# Substitutions in a minibinder against Dermacoccus Tat

The target is transcriptional initiation protein Tat from Dermacoccus, or possibly one domain of it: MSRRSFLGNTSKVAVGTALATSALGAVSVGAASSASASVTSASARRVVSSASSRRGAPYVYGAAGPWRFDCSGLTSWSYRQVGRSIPRTANQQYRASYRVSRASARPGDLAFLTSGGYAYHAAVYAGNGMVWHAPRPGSRVQLARAGSSYRFGRV

The starting design is a 69-residue minibinder: MKKFKNLEEAMHAVQLVAAKLIKRGVKTLKELKKEARKEFSDLSDKEFEFLFNIFVKFEKEWLKKKIKF

Folding the sequences together gives this model.
């Protein structure tokens, strides 16, 4: 697989999130945004470093960076730093992500807390059982333990 | 009755209410629940119980630093 290698451009165009293509491995293909393709390992590491670079930024409901965040605002902003657009709310991110087990989770994956299959919290998995998140009003972006209830998703 | 667009928004509302009540001197989880119930009078008892239980599960470590369970 391939296919994750052709991340787009920086130009602010309407193309972000259009649907995507095709192929695999073999091969390079032009393809309009393969929105279904997972980010590369290098990009995943940059997602984590982007999130960690905001350590201390205040929680503000509705904010998505660069200096204030809510939970899903931090995840969405972090993915934008590697050219990847993901949905704005935690539950939209959860539903749009591919499920991965905790054992298979890698740094850069999304981590969610859910109730009845509905996500109410989102974080960036940092590896080693830790997440970067903006957890609540009056708090700031911080590293925290990913408790056993987190479910993981890959975009 | 449907005051919230989604659970993320509802969680935020409970977090704000709880932070305010704790700042005003609430000392126990029982007291927190009792006072928070008043702030969500438009929710049914079942709806409030569901939301508050999720909130406590999510914020358990933070709450334990602030109040007695």
């Amino acid at each position: 697989m391939s296919r994750r290698s052709f991340l787009g451009n920086t130009s602010k165009v309407a193309v972000g999130t259009a649907l995507a293509t095709s192929a695999l491995g073999a091969v390079s293909v032009g393809a309009a945004s393969s929105a279904s393709a997972s980010v590369t390992s290098a990009s995943a590491r940059r997602v984590v470093s982007s999130a960690s670079s905001r350590r201390g930024a205040p929680y503000v409901y509705g904010a998505a960076g660069p200096w204030r965040f809510d939970c899903s605002g931090l995840t969405s902003w972090s993915y934008r730093q590697v050219g990847r657009s993901i949905p704005r709310t935690a539950n939209q991110q959860y539903r749009a992500s591919y499920r991965v087990s905790r054992a298979s989770a890698r740094p850069g994956d999304l981590a969610f807390l859910t109730s009845g299959g509905y996500a109410y919290h989102a974080a960036v998995y940092a590896g080693n059982g830790m997440v970067w998140h903006a957890p609540r009003p009056g708090s700031r972006v911080q590293l925290a333990r990913a408790g056993s209830s987190y479910r993981f998703g890959r975009v | 009755m449907k005051k919230f667009k989604n659970l993320e928004e509802a969680m935020h509302a409970v977090q704000l209410v709880a932070a305010k009540l704790i700042k005003r001197g609430v000392k126990t989880l029982k007291e927190l629940k009792k006072e928070a119930r008043k702030e969500f009078s438009d929710l049914s008892d079942k709806e409030f119980e569901f939301l508050f239980n999720i909130f406590v599960k999510f914020e358990k470590e933070w709450l334990k630093k602030k109040i007695k369970f």

The target site offers aromatic rings (Y59, Y61, Y118, Y120), a polar patch around S72, and a loop where positively charged R136 lies between P135 and P137. The binder meets it mainly with helices 1 and 3.

Nothing here is measured in an experiment; structures and binding effects alike are computed. Each mutant is compared with the parent, the best design so far, and its substitutions carry forward only if it becomes the new parent.

## L7→F and E61→G

What happens with phenylalanine in helix 1 and glycine in helix 3?

The pair is predicted to diminish binding greatly. Binder L7 rests against target Y118 and Y120, while E61 has no lasting contact. The mutant cannot be placed reliably. The ring may crowd the tyrosines, or flexible glycine may loosen its helix.

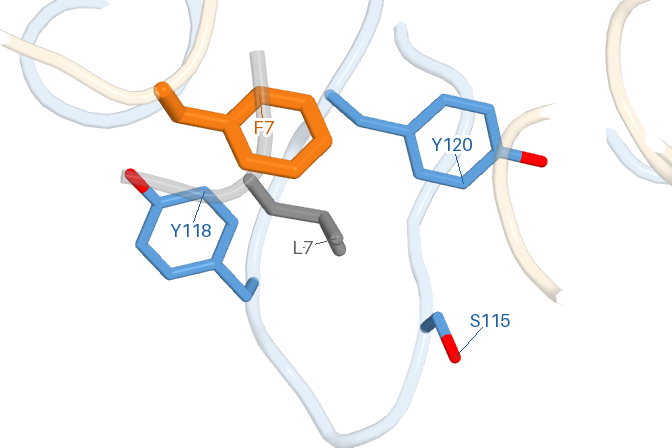
L7→F, with the old side chain gray, the new one orange, and target S115, Y118 and Y120 blue. Throughout, dashed lines are the polar contacts of just the one model drawn; a bond that most other predictions lack is treated as absent in the text.

## Q15→K and I54→K

How does adding a lysine to each of helices 1 and 3 affect the design?

It is predicted to diminish binding sharply. Binder Q15 hydrogen-bonds to the backbone of target P135 and lies against R136 and P137; binder I54 meets target S115 and Y120. No dependable pose emerges, perhaps because these close contacts accommodate charge poorly.

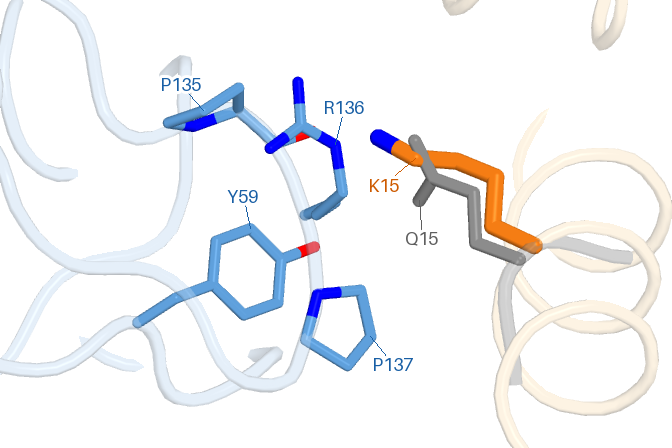
Q15→K, laid onto the parent's pose, near target Y59, P135, R136 and P137.

## L7→F and Q15→V

What if phenylalanine at 7 is paired with valine in the same helix?

Predicted binding is greatly diminished, and the mutant's position is uncertain. Valine cannot make Q15's side-chain hydrogen bond to target P135, though phenylalanine could also disturb the fit against target Y118 and Y120.

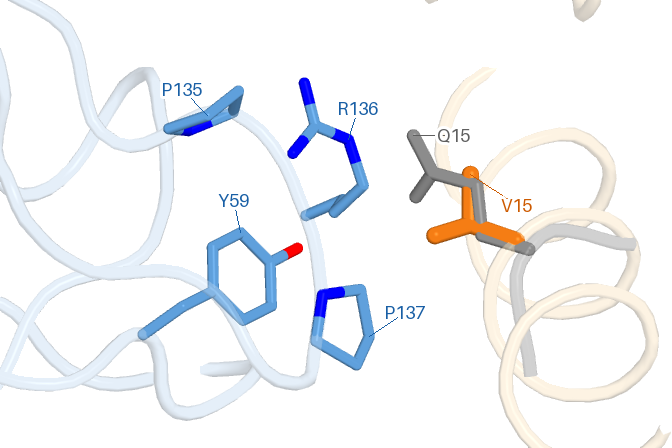
Q15→V beside target Y59, P135, R136 and P137.

## E8→A and I54→V

What follows from trimming side chains in helices 1 and 3?

The trimming is predicted to diminish binding severely, leaving no trustworthy pose. Binder E8 sits near the like charge of target D70, but hydrogen-bonds to S72 and the A90 backbone. Losing those bonds may outweigh any relief from repulsion, and valine may reach target Y120 less well than I54.

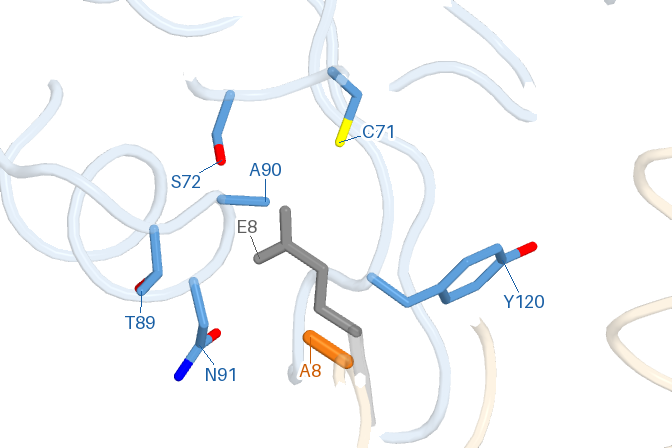
E8→A, laid onto the parent's pose, with target C71, S72, T89 and A90.

## N6→D and F50→L

How does the binder fare with aspartate just before helix 1 and leucine in helix 3?

This mutant is predicted to boost binding and becomes the parent. Binder D6 leans on target Y118 as N6 does, and L50, like F50, only grazes target S115. One substitution adds charge and the other removes a ring, but the contacts do not explain the gain.

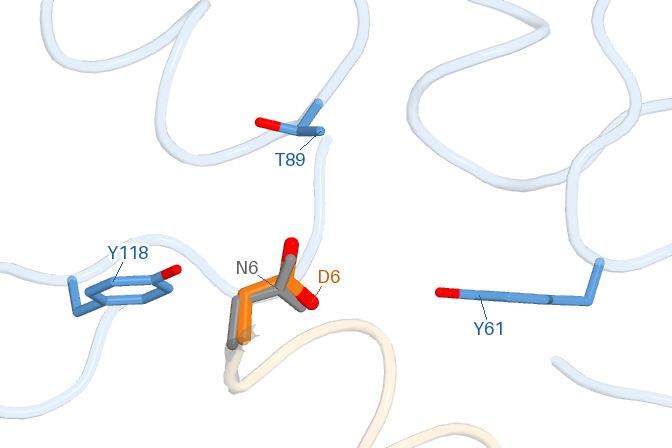
N6→D with target Y61, T89 and Y118.

## K57→H and E59→D

What do a histidine and a shorter acid do in helix 3?

Together they are predicted to boost binding greatly, and both join D6 and L50 in the new parent. Binder H57 keeps lysine's light contact with target S149 and also brushes Y120. D59 retains the salt bridge to target R136. The pose shifts, so the shorter acid may hold that bridge in a more favorable arrangement, although neither substitution is tested alone.

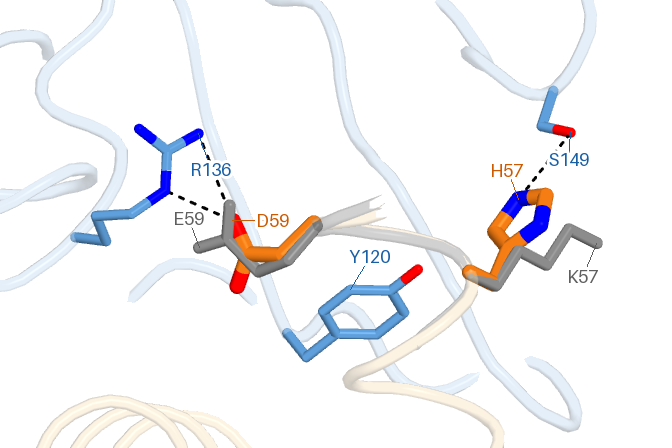
E59→D and K57→H, with the old binder laid onto the new pose, near target Y120, R136 and S149.

## L7→Y and D59→W

What is the effect of large aromatic residues in helices 1 and 3?

They are predicted to diminish binding heavily. No reliable complex is modelled. Tryptophan cannot replace D59's salt bridge to target R136, and tyrosine may be too bulky for leucine's place against target Y118 and Y120.

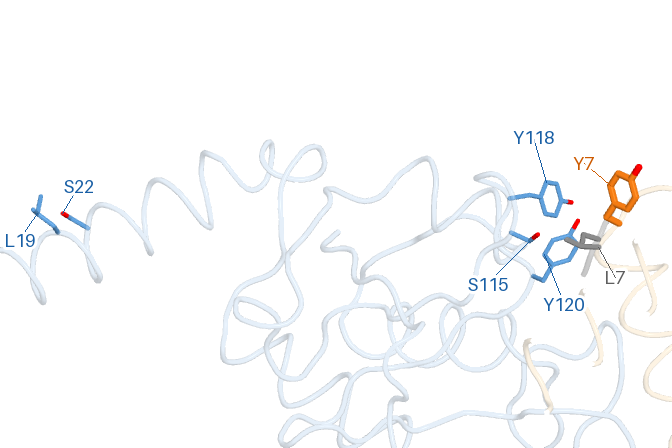
L7→Y near target S115, Y118 and Y120.

## K2→D and D59→Y

How about an acid in the opening loop and tyrosine in helix 3?

Computed binding is much diminished, with no settled pose. Binder K2 has no regular partner on the target, so the likelier cause is removal of the charge that pairs D59 with target R136.

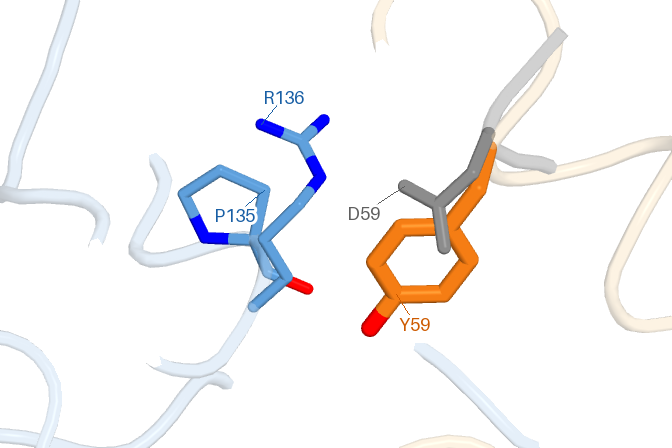
D59→Y, laid onto the parent's pose, beside target P135 and R136.

## L7→V and Q15→S

What happens when two helix 1 side chains shrink?

Shrinking them is predicted to diminish binding steeply, and the placement becomes unreliable. Valine may fall short of target Y118 and Y120, which L7 reaches. Serine can hydrogen-bond, but is probably too short to take over Q15's link to target P135.

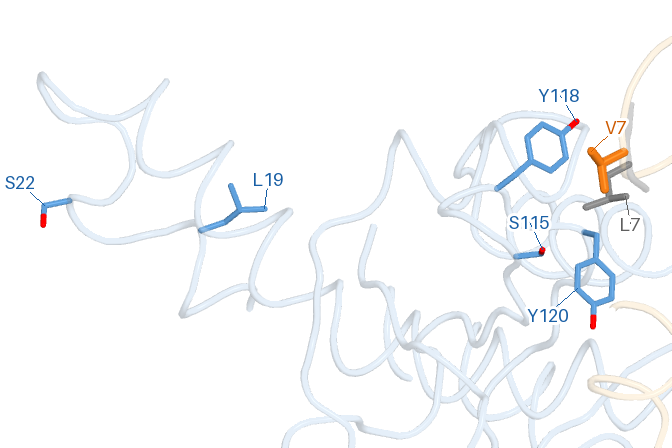
L7→V with target S115, Y118 and Y120.

## L50→F and D59→E

What does restoring two starting residues in helix 3 do?

The reversal is predicted to diminish binding greatly. Binder F50 still skims target S115 and E59 still bridges to target R136, but the pose moves. Since D6 and H57 remain, this suggests that L50, D59 or both matter, and that simply having a salt bridge is not enough.

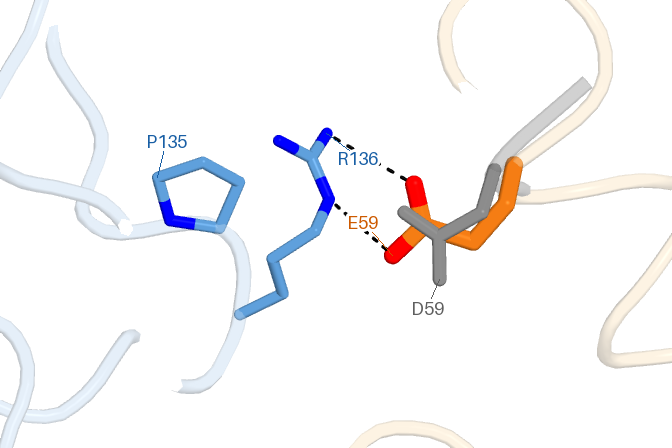
D59→E next to target P135 and R136.

## F4→W and Q15→M

How do tryptophan in the opening loop and methionine in helix 1 compare with the parent's residues?

They are predicted to diminish binding substantially. Binder M15 still lies against target R136 and P137 but lacks the hydrogen bond to P135, and W4 loses F4's faint contact with target V15. In the altered pose, binder H12 no longer nestles against target Y59. Similar length may not make up for a missing amide.

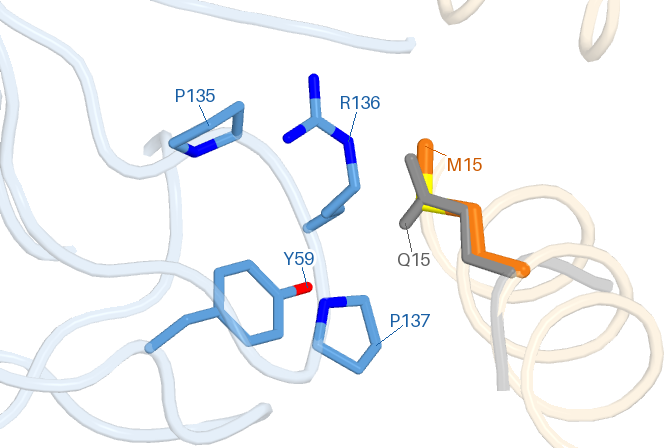
Q15→M among target Y59, P135, R136 and P137.

## Q15→E and D59→N

What if an amide in helix 1 becomes an acid, and an acid in helix 3 an amide?

The exchange is predicted to diminish binding drastically, and no credible pose remains. Shapes change little, but charged glutamate cannot donate Q15's hydrogen bond to the target P135 carbonyl, and neutral asparagine cannot form D59's salt bridge with target R136. Either loss could be responsible.

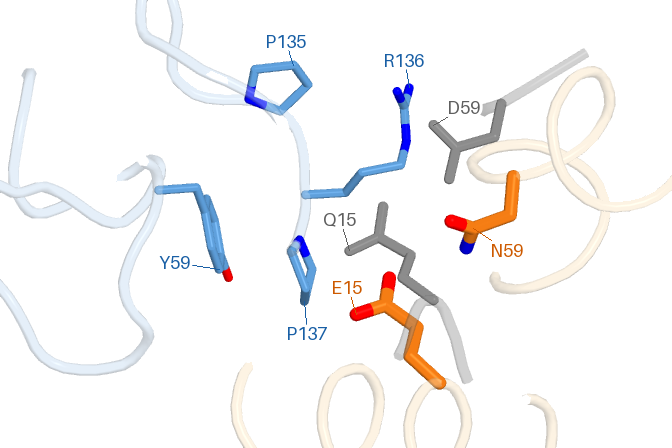
Q15→E and D59→N with target Y59, P135, R136 and P137.

## H12→K and F58→M

What comes of replacing rings in helices 1 and 3 with flexible chains?

Predicted binding is sharply diminished. Binder H12 hydrogen-bonds to target Y59 and fits against Y59, Y61 and P137, while F58 contacts target L113, Y120, H121 and P135. The mutant has no clear placement, possibly because flexible chains fill these spaces less well than flat rings.

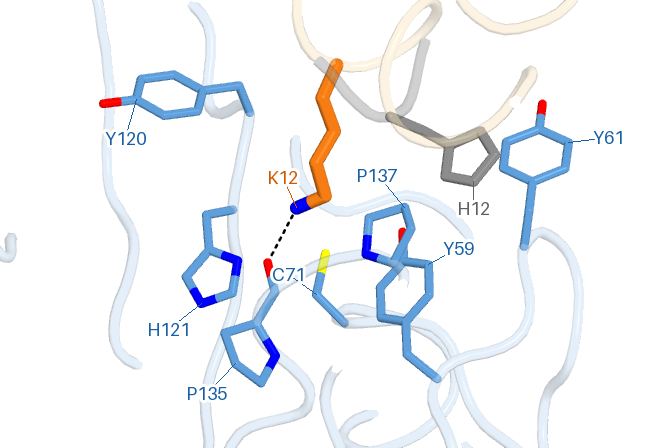
H12→K near target Y59, Y61, H121 and P137.

## L16→H and I54→M

How does the design respond to histidine in helix 1 and methionine in helix 3?

These substitutions are predicted to diminish binding severely, with the pose left unresolved. Polar histidine may suit target P137 less well than L16 does, and methionine may not reproduce branched I54's fit against target S115 and Y120.

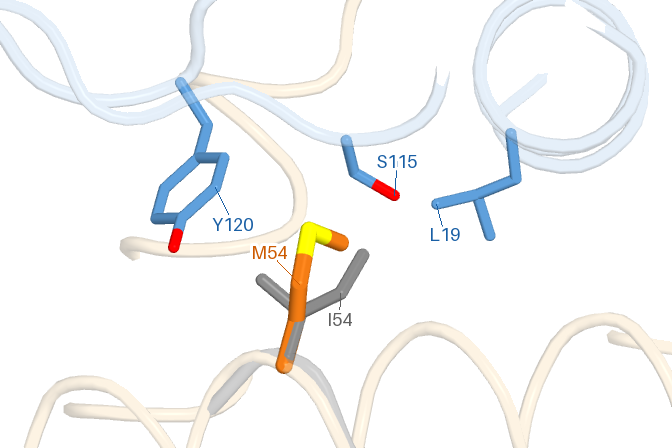
I54→M, laid onto the parent's pose, with target L19, S115 and Y120.

## K5→E and Q15→W

What results from a charge reversal in the opening loop plus tryptophan in helix 1?

The combination is predicted to diminish binding greatly. Binder K5 only brushes target S5 and Y61, whereas in the shifted pose E5 gains a backbone hydrogen bond to target Y118, and F58 gains one to target R136. However, W15 keeps only P137 of glutamine's target contacts, and binder H12 loses its hold on target Y59. These losses seem to outweigh the new bonds.

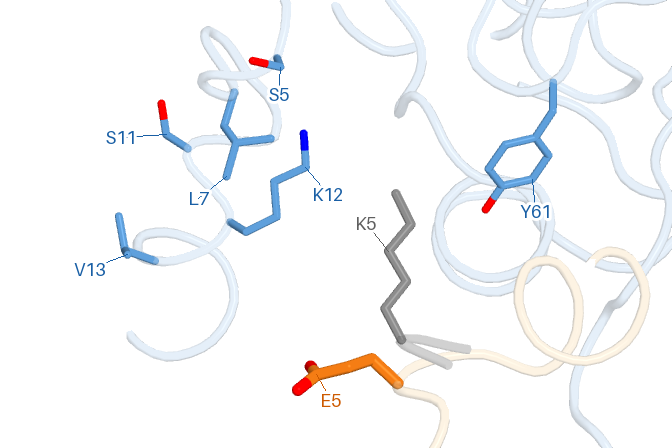
K5→E with target S5, K12, V13 and Y61.

## F4→L and E9→P

What about leucine in the opening loop and proline early in helix 1?

This mutant is predicted to diminish binding. L4 loses F4's slight contact with target V15, and P9 only grazes target Y61, on which E9 rests. As the pose changes, binder D6 gains a hydrogen bond to target Y118, but binder L7 leaves target Y120. Looser contact with the tyrosines may be the cause.

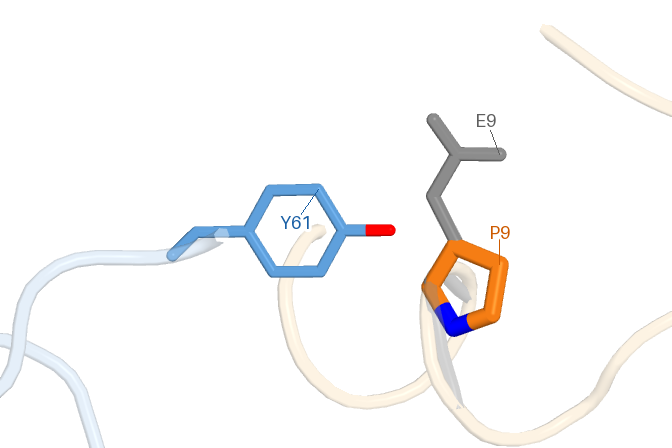
E9→P beside target Y61.

## K3→N and H12→N

What do asparagines do in the opening loop and helix 1?

They are predicted to diminish binding strongly, and the mutant cannot be positioned with confidence. Binder K3 has no stable target contact, which points to H12→N. Asparagine can hydrogen-bond, but lacks the ring that meets target Y59, Y61 and P137.

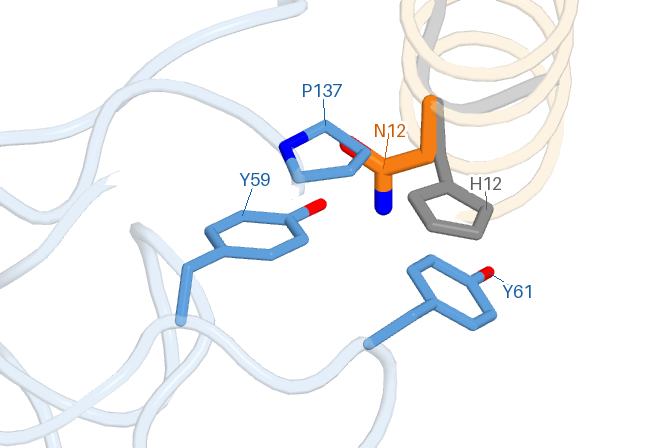
H12→N, laid onto the parent's pose, near target Y59, Y61 and P137.

## K2→Y and H57→L

How does a mutant fare with tyrosine in the opening loop and leucine in helix 3?

Its predicted binding is diminished. The pose shifts, and binder Y2 gains a marginal contact with target V13, while L57 loses histidine's light contacts with target Y120 and S149. H57 may therefore contribute, though such faint contacts explain little.

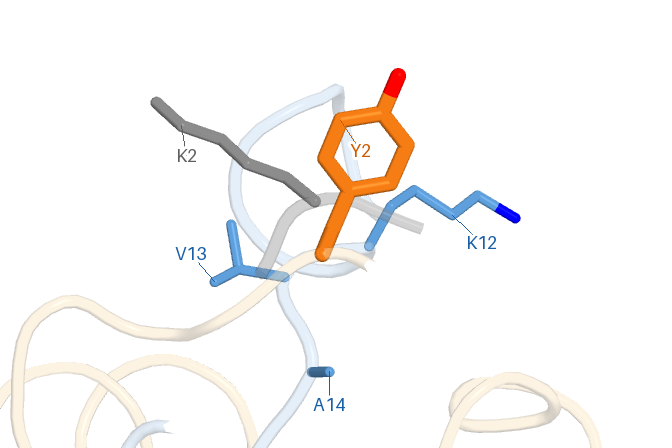
K2→Y, with the old binder laid onto the new pose, near target K12, V13 and A14.

## What the target wants from a binder

The best design overall carries N6→D, F50→L, K57→H and E59→D, which together are predicted to boost binding greatly over the start: MKKFKDLEEAMHAVQLVAAKLIKRGVKTLKELKKEARKEFSDLSDKEFELLFNIFVHFDKEWLKKKIKF

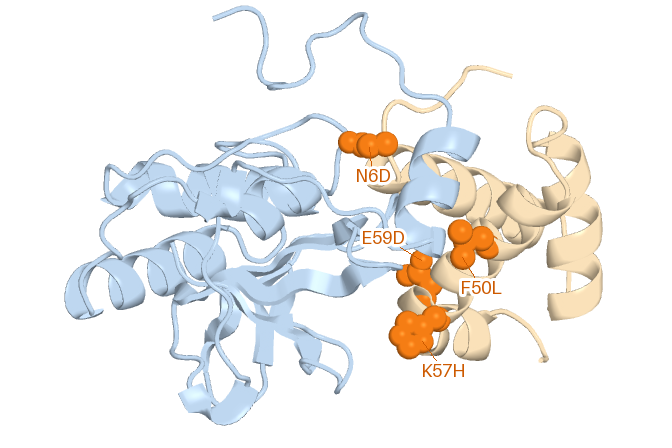
The final complex, with the target pale blue, the binder pale orange and the side chains that differ from the start as orange spheres.

In binder helix 1, the predictions favor specific polar groups: E8 for target S72 and the A90 backbone, the H12 ring for target Y59, and the Q15 amide for the target P135 backbone. Around them, nonpolar L7, M11 and L16 cover target Y118, Y120 and P137, and E9 rests on target Y61.

In helix 3, they favor branched I54 and aromatic F58 against target Y120, with a short acid at 59 and the W62 ring against target R136. Binder D6, L50, H57 and D59 arrive in pairs, so their separate contributions are uncertain.

The predictions disfavor mutants that resize binder L7, replace Q15 or I54, remove the ring at 12 or 58, or lose the charge at 59, although each of these is tested only alongside another substitution. New contacts from the opening loop do not compensate in the mutants that gain them. The modelled gains come from modest changes that preserve the central hydrogen bonds, ring contacts and salt bridge.